Changing an antibody against a NifU domain, one mutant at a time

The surface this antibody covers is mostly helical, with a short loop alongside, and it mixes charged side chains with small and hydrophobic ones. It belongs to the NIF system FeS cluster assembly NifU C-terminal domain-containing protein from Chloroflexota, and our sequence may be just one domain of that protein.

Target: MREKVEEVLRKIRPSLGGTAVALIDFNEGIVKVKILTSSCAAGVPKDMALEILEDQLKEEVPEVKEVIAE

Starting antibody Fv: VH: EVQLVESGGGVVQPGRSLRLSCAASGFDSKFYVMHWVRQAPGKGPEWVAVIPNIFGYTHSADSVKGRFTISRDNSFNTLYLQMNSLGPEDTAVYYCARSQFYDLYDLSYVYLRFWGQGTLVTVSS VL: QSVLTQPPSVSGAPGQRVTISCTGSSSNIGAGSYVHWYQQLPGRAPKLLIFDNNKRASGVPDRFSGSKSGTSASLAITGLQTEDEAYYYCQSADLSTGQLVFGGGTKVTVL

Backbone model:
Amino acid sequence: MREKVEEVLRKIRPSLGGTAVALIDFNEGIVKVKILTSSCAAGVPKDMALEILEDQLKEEVPEVKEVIAE
Amino acid sequence: EVQLVESGGGVVQPGRSLRLSCAASGFDSKFYVMHWVRQAPGKGPEWVAVIPNIFGYTHSADSVKGRFTISRDNSFNTLYLQMNSLGPEDTAVYYCARSQFYDLYDLSYVYLRFWGQGTLVTVSS
Amino acid sequence: QSVLTQPPSVSGAPGQRVTISCTGSSSNIGAGSYVHWYQQLPGRAPKLLIFDNNKRASGVPDRFSGSKSGTSASLAITGLQTEDEAYYYCQSADLSTGQLVFGGGTKVTVL
Repeated sequence: MREKVEEVLRKIRPSLGGTAVALIDFNEGIVKVKILTSSCAAGVPKDMALEILEDQLKEEVPEVKEVIAE
Repeated sequence: EVQLVESGGGVVQPGRSLRLSCAASGFDSKFYVMHWVRQAPGKGPEWVAVIPNIFGYTHSADSVKGRFTISRDNSFNTLYLQMNSLGPEDTAVYYCARSQFYDLYDLSYVYLRFWGQGTLVTVSS
Repeated sequence: QSVLTQPPSVSGAPGQRVTISCTGSSSNIGAGSYVHWYQQLPGRAPKLLIFDNNKRASGVPDRFSGSKSGTSASLAITGLQTEDEAYYYCQSADLSTGQLVFGGGTKVTVL
């Protein structure tokens, strides 16, 4: 389960620009992530990054029910 | 809900121009990778062009390079395909589509999850 | 014509298994590019069926399965049903041209 989520995050990262994402936890269908924006490089805004992550994780990992930010 | 609605197709003479539109709803298209794909009658789809999210460059198929330009109007959440110097070989149904992502250095895993209904372009004399 | 080669048609009786081949080259499937499959009903846009060689898109029944080996890929439909009558297209990426590439399509006929 966790390995599937990490694979999707790896695929998404290049599309986020200067915004970074890290997996915190995956438990009972809930994925918790940390999203960090950079003052030095433009990136996808945090709210939009969360939306993109949720869309893609639900599509590619059927066990995912929700994605939340820490 | 993600919806893509194409418009602007029609019958045109060879050498003329058309601009196709794709109205996106249910998501903010400037943060997503969007494509045009065409399908000639009785044939398989042919990829035409991609516009990445706000951090990348557009790219088009060799068969349309220099003639077709993909663009986006973020104010209206609308994707465009400007088609110039049309020939009979450009006759097809044109679809807009959203992929999951586009990596400048690794296209090997790109697929098209959402498709519009298509708009027909017929180029005939 | 199409970069990826598919048979023009296959057929089977209800309940049977059919397979659809997709043959590429060393610059696409043979280079390790993933293969995806789409179902297209008459008059409609293609719909994603299989992604990343063998993963089913959301809502796709488990009677659809995909595989990849060498320069080729295969879609299998087991327990064939009348609603499976459609065109099926494979898609990959060609690393030499930097473009997405499709097969010419296979019509599945349910007898």

Every structure and binding effect here is computed, and however believable, none has been measured. Numbering runs sequentially along each chain, without an antibody numbering scheme. Antibody residues are marked heavy or light, and unmarked residues are the target's. Each mutant is made from and compared with the reference, meaning the best design so far.

What does heavy Y102W do in CDR-H3? Prediction: the modelled interaction holds about level. The tyrosine only grazes S15, and so does the larger tryptophan. A salt bridge appears elsewhere, between light K55 and E60, without a clear benefit. The starting design remains the reference.

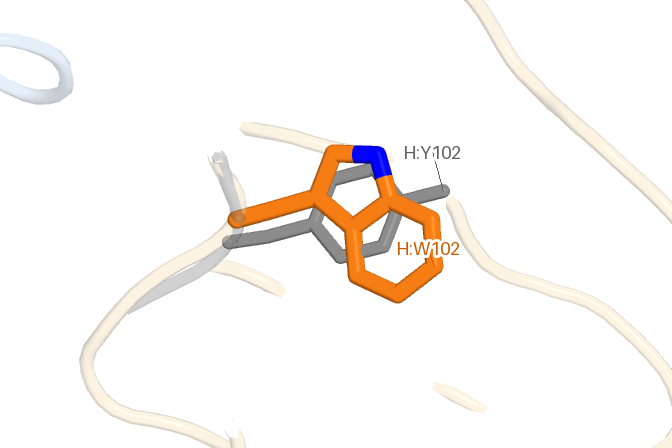
Heavy Y102W has no target residue near enough to draw; close-ups show the old side chain in gray, the new one in orange and any target residues in blue. The close-ups each come from a single predicted structure, whose polar contacts are dashed; some don't hold up in repeat predictions, and the text doesn't count them.

What if heavy Y102W comes together with heavy F55M in CDR-H2 and heavy Q100A in CDR-H3? Prediction: the modelled interaction gets stronger. The phenylalanine lies against the target loop at A42, G43 and V44. Methionine keeps the first two and trades V44 for L16 and G17, perhaps because a flexible chain can follow a surface that a rigid ring cannot. Alanine rests against Q56 as the glutamine did, and tryptophan brushes P14 and S15.

Since heavy Y102W did little alone, the other two changes are the likelier source, but this mutant cannot separate them. All three go into the new reference.

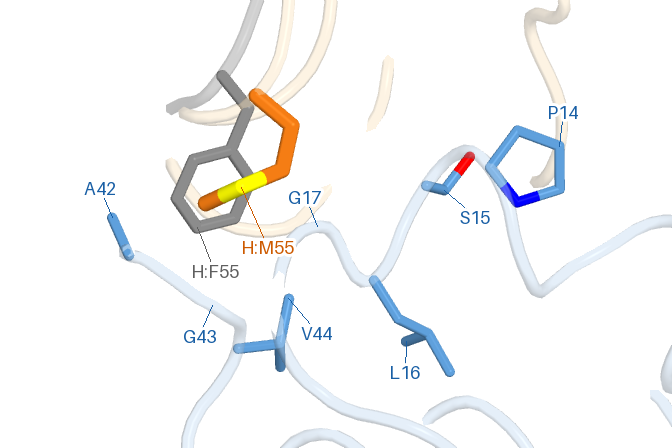
Heavy F55M is shown with target residues P14 to G17 and A42 to V44.

How does heavy R113N, in CDR-H3, fare? Prediction: it weakens the modelled interaction. Arginine lies against E59 and forms a salt bridge with it, whereas the short, neutral asparagine merely skims Q56. Heavy M55 also loses touch with G43. This acidic part of the helix seems to call for reach and positive charge, so the arginine stays.

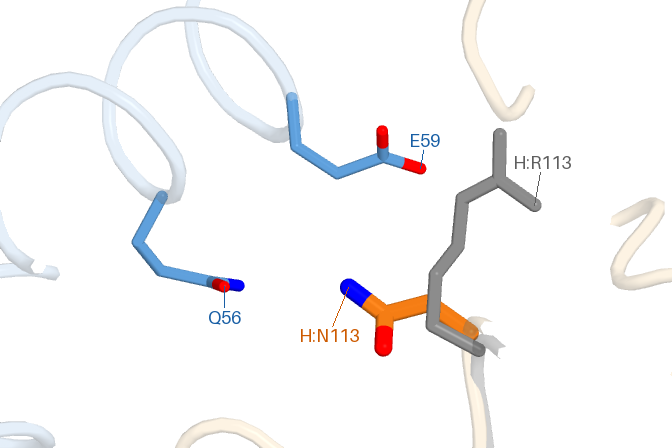
Heavy R113N appears with target Q56 and E59.

What happens with heavy N53D in CDR-H2? Prediction: the modelled interaction gets weaker. Asparagine hydrogen bonds to the backbone of S15, while aspartate sits against that residue without the bond. The two are nearly the same shape, but aspartate has no side-chain hydrogen to donate, which would explain the loss if the partner is a backbone carbonyl. The change is dropped.

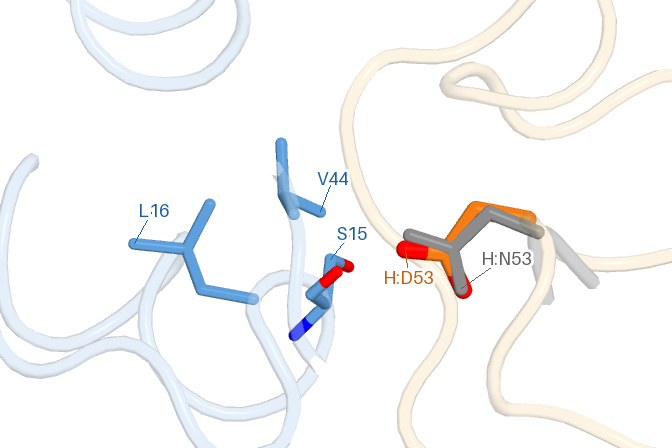
Heavy N53D is drawn beside target S15, L16 and V44.

What about heavy F101L and heavy Y111W in CDR-H3, combined with light F51M in the framework? Prediction: together they give a weaker modelled interaction. In the reference, heavy F101 spans K11, I12, Q56 and E60, and leucine keeps only the first two. Heavy Y111 hydrogen bonds to Q56 and E60, while tryptophan lies against them and E59 without those bonds. At light 51, contact moves from E60 to E59.

Heavy A100 also loses Q56. New salt bridges from heavy R98 to D55 and light K55 to E60, plus a backbone hydrogen bond from light S58 to E59, do not make up the difference. No single change can be blamed, and none is kept.

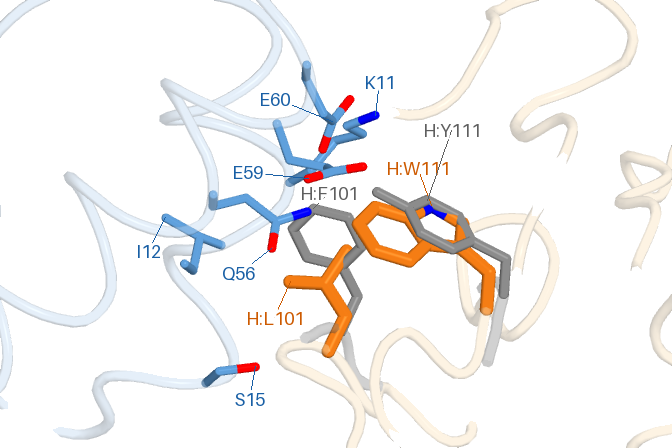
Heavy F101L and heavy Y111W are shown among target K11, I12, S15, Q56, E59 and E60.

And heavy F101T on its own? Prediction: the modelled interaction weakens. Threonine makes hydrogen bonds to S15 and the backbone of K11, but gives up the ring's broad contact with K11, I12, Q56 and E60. Heavy M55 slips off G17 too. As with leucine, a smaller side chain covers less, suggesting that filling the space between the helices matters more than adding polar bonds. Phenylalanine stays.

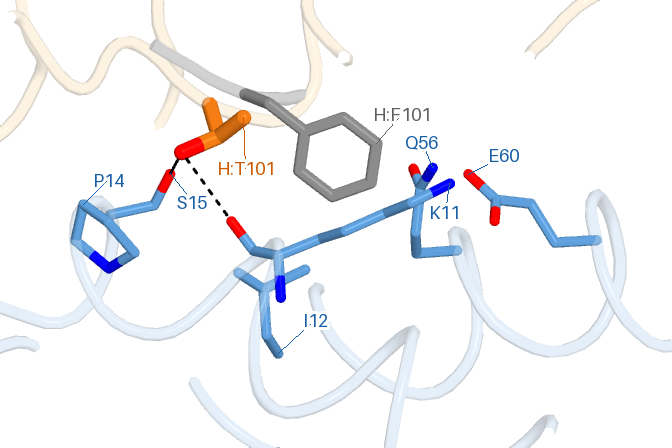
Heavy F101T is pictured with target K11, I12, P14, S15, Q56 and E60.

What comes of light A57R in CDR-L2? Prediction: a stronger modelled interaction. Alanine hardly reaches E59, but arginine forms a salt bridge with it. Elsewhere, heavy R98 and heavy R113 both gain salt bridges to D55, and heavy A100 gains a backbone hydrogen bond to S15, though heavy M55 loses G43. A long, positive side chain suits this acidic patch and may help settle the neighbouring loop. This mutant becomes the reference.

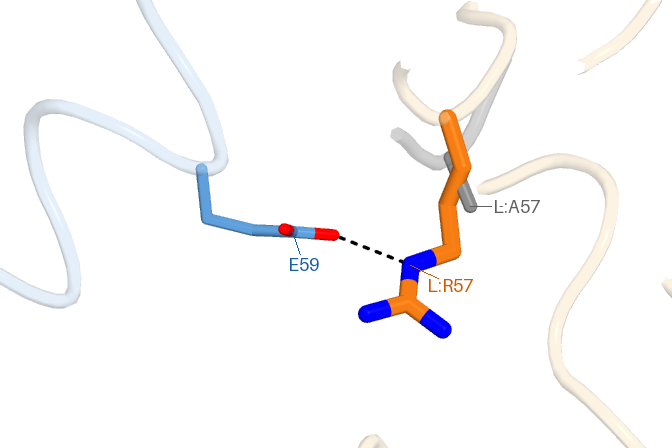
Light A57R is shown next to target E59.

Where does heavy Y111S leave the design? Prediction: the modelled interaction gets much weaker. Tyrosine hydrogen bonds to Q56 and E60 and leans on E60, while serine makes no lasting target contact. It has a hydroxyl too, but apparently needs the ring to carry it far enough.

The effects spread: the heavy R98 bridge to D55, the heavy A100 bond to S15 and the heavy F101 contact with E60 all go, and light K55 ends up near the similarly charged K11. The reference keeps its tyrosine.

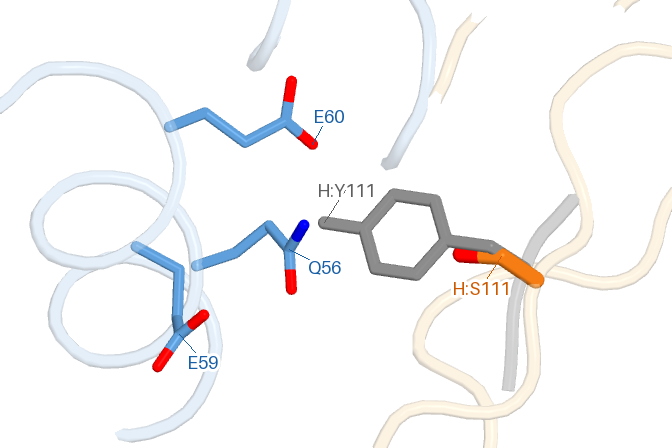
Heavy Y111S appears alongside target Q56, E59 and E60.

Does heavy I54V, in CDR-H2, make a difference? Prediction: the modelled interaction is essentially unchanged. Isoleucine rests on A42 and G43, and valine, one carbon smaller, only brushes G43 and V44. That contact seems to contribute little. Isoleucine is retained.

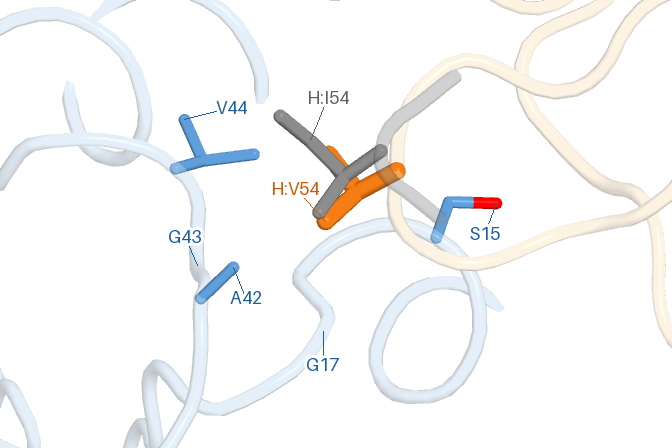
Heavy I54V is drawn with target S15, G17, A42, G43 and V44.

What is the effect of heavy D28N in CDR-H1? Prediction: the modelled interaction stays much the same. Neither side chain holds a contact with the target, so removing the charge probably has little to act on. The reference is unchanged.

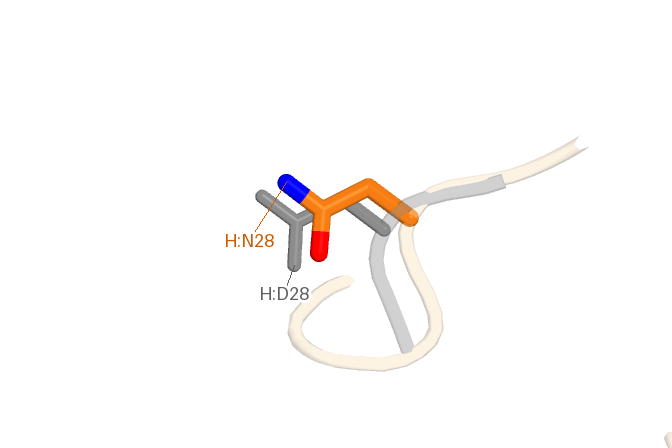
Heavy D28N is shown with no target residue close enough to include.

How about heavy W102D? Prediction: the modelled interaction becomes far weaker. Tryptophan only skims P14 and S15, yet with aspartate the antibody has no reliable placement on the target. Those light contacts do not explain so large an effect. Since tyrosine and tryptophan both serve, an aromatic ring may support the shape of CDR-H3, or a negative charge beside heavy D103 may disturb it. Tryptophan stays.

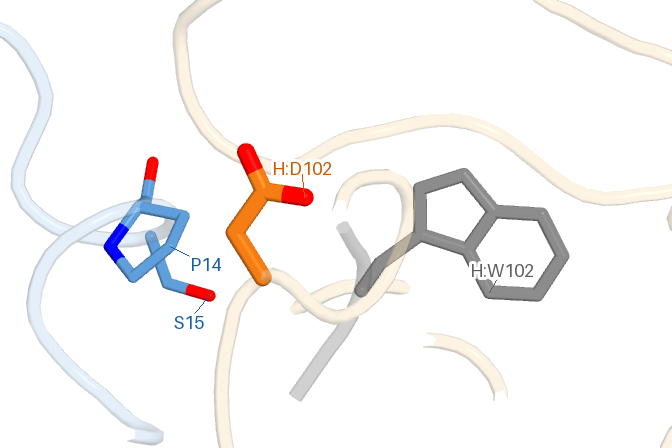
Heavy W102D, laid onto the earlier design's pose, is shown with target P14 and S15.

What does heavy Y111K bring? Prediction: a much weaker modelled interaction. Lysine forms a salt bridge with E60, but loses the tyrosine's hydrogen bonds to Q56 and E60 and comes close to the positive K11. Heavy R98 and heavy R113 lose their bridges to D55, and heavy A100 its bond to S15.

Other contacts form, from heavy Y32 to D55, heavy M55 to G43 and heavy R113 to E60, without rescuing the mutant. Taken with serine and tryptophan, this suggests the site favors tyrosine's particular pairing of ring and hydroxyl. The change is discarded.

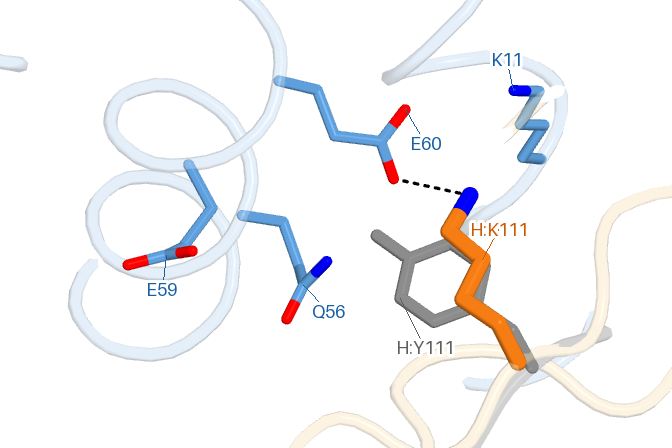
Heavy Y111K is pictured among target K11, Q56, E59 and E60.

What if heavy Y32E and heavy V33I in CDR-H1 join heavy A100S? Prediction: the modelled interaction comes out weaker. Tyrosine lies on the hydrophobic I52, which glutamate scarcely reaches. Isoleucine grazes S15 just as valine did. Serine still rests on Q56 and adds a hydrogen bond to it, but the backbone bond to S15 disappears. Heavy R113 gains contact with D55 and a hydrogen bond to Q56.

Replacing a ring with an acid near an acidic helix is a plausible cost, though the three effects cannot be told apart. None carries forward.

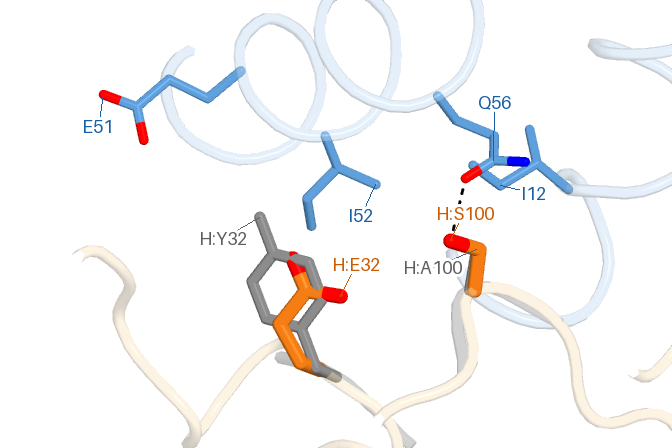
Heavy A100S and heavy Y32E are shown with target I12, E51, I52 and Q56.

How does heavy N53S compare? Prediction: the modelled interaction barely moves. Serine keeps the hydrogen bond to the S15 backbone, and heavy R113 picks up one to Q56. Serine and asparagine can both donate a hydrogen bond, unlike aspartate, which supports the idea that this position needs a donor. Asparagine remains in the reference.

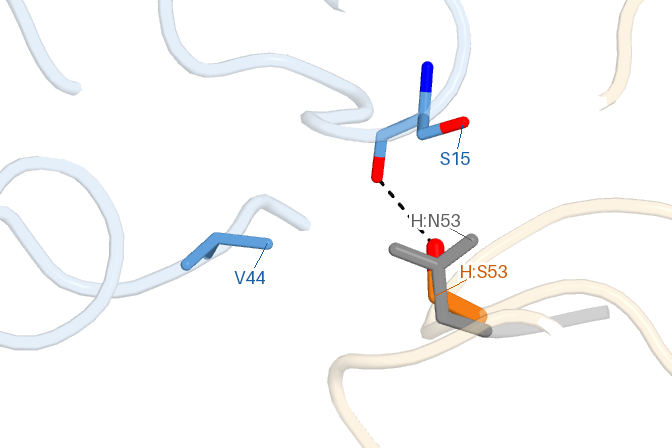
Heavy N53S appears with target S15 and V44.

What follows from heavy Y109I in CDR-H3? Prediction: the modelled interaction strengthens. Both side chains lie against K11, so the direct contact does not explain the gain. The differences are elsewhere: light Y34 now hydrogen bonds to E7, and heavy R113 to Q56. The latter bond also appears in mutants that bring no gain. Perhaps the more compact isoleucine lets the light chain settle toward E7. This is the new reference.

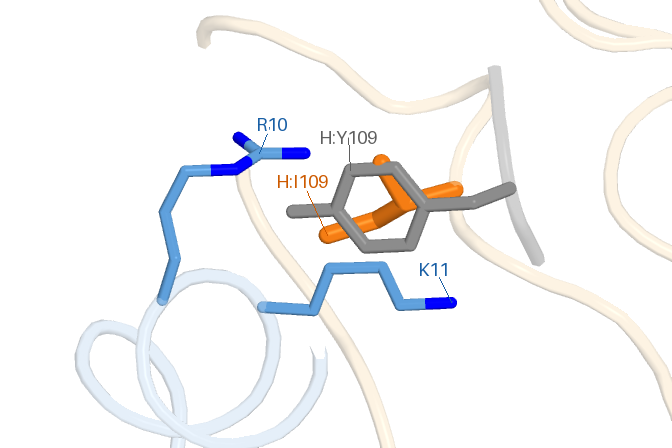
Heavy Y109I is drawn beside target R10 and K11.

What does heavy I54V do in this background? Prediction: the modelled interaction is about as strong as before. Isoleucine now touches A42, G43 and V44, while valine has no persistent contact at all. Again, visible contact with this loop seems to count for little at this position. The reference stands.

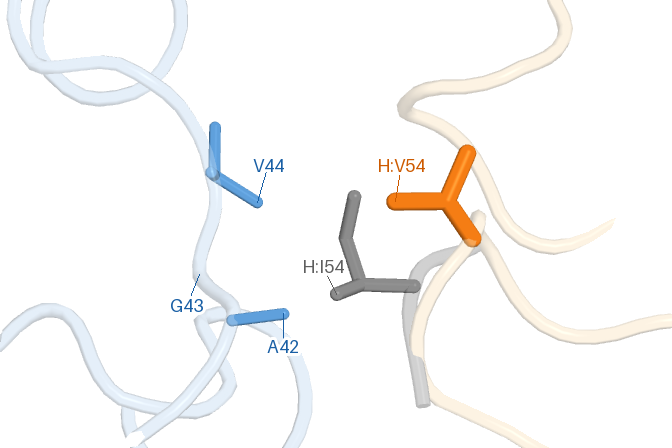
Heavy I54V is shown with target A42, G43 and V44.

And light F51H, in the framework? Prediction: no real shift in the modelled interaction. Histidine lies against E60 as phenylalanine does, so either flat ring appears adequate. Phenylalanine is kept.

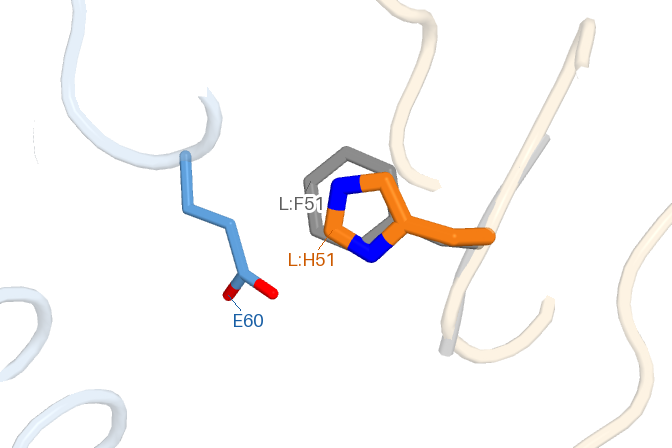
Light F51H is pictured next to target E60.

The best design overall is the reference that emerges from heavy Y109I. It carries heavy F55M, Q100A, Y102W and Y109I, along with light A57R. Its modelled interaction is far stronger than that of the starting antibody, and its interface is predicted with confidence.

Final design: VH: EVQLVESGGGVVQPGRSLRLSCAASGFDSKFYVMHWVRQAPGKGPEWVAVIPNIMGYTHSADSVKGRFTISRDNSFNTLYLQMNSLGPEDTAVYYCARSAFWDLYDLSIVYLRFWGQGTLVTVSS VL: QSVLTQPPSVSGAPGQRVTISCTGSSSNIGAGSYVHWYQQLPGRAPKLLIFDNNKRRSGVPDRFSGSKSGTSASLAITGLQTEDEAYYYCQSADLSTGQLVFGGGTKVTVL

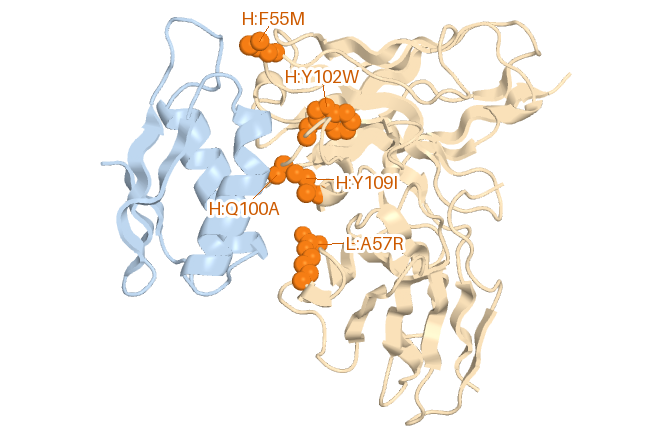
The whole final complex has the target in pale blue and the binder in pale orange, with side chains that differ from the start as orange spheres.

For this target, the predictions favor an aromatic core with positive charge beside it. Phenylalanine at heavy 101 spans K11, I12, Q56 and E60, and tyrosine at heavy 111 hydrogen bonds to Q56 and E60. Arginines at heavy 113 and light 57 meet the acidic D55 and E59, joined by heavy R98, which is never tested directly. Heavy 53 appears to need a hydrogen bond donor for the S15 backbone, heavy 102 does well with an aromatic ring, and heavy 109 prefers isoleucine to tyrosine against K11. Methionine at heavy 55 and alanine at heavy 100 are supported only as part of a group. Heavy 28, heavy 54 and light 51 tolerate the conservative changes tried.

The predictions argue against shrinking heavy F101 or Y111, putting aspartate at heavy 53 or 102, and replacing heavy R113 with a short, neutral residue. They also warn against adding positive charge just anywhere: it helps at light 57, facing E59, but costs dearly at heavy 111, where it displaces the tyrosine and sits close to K11.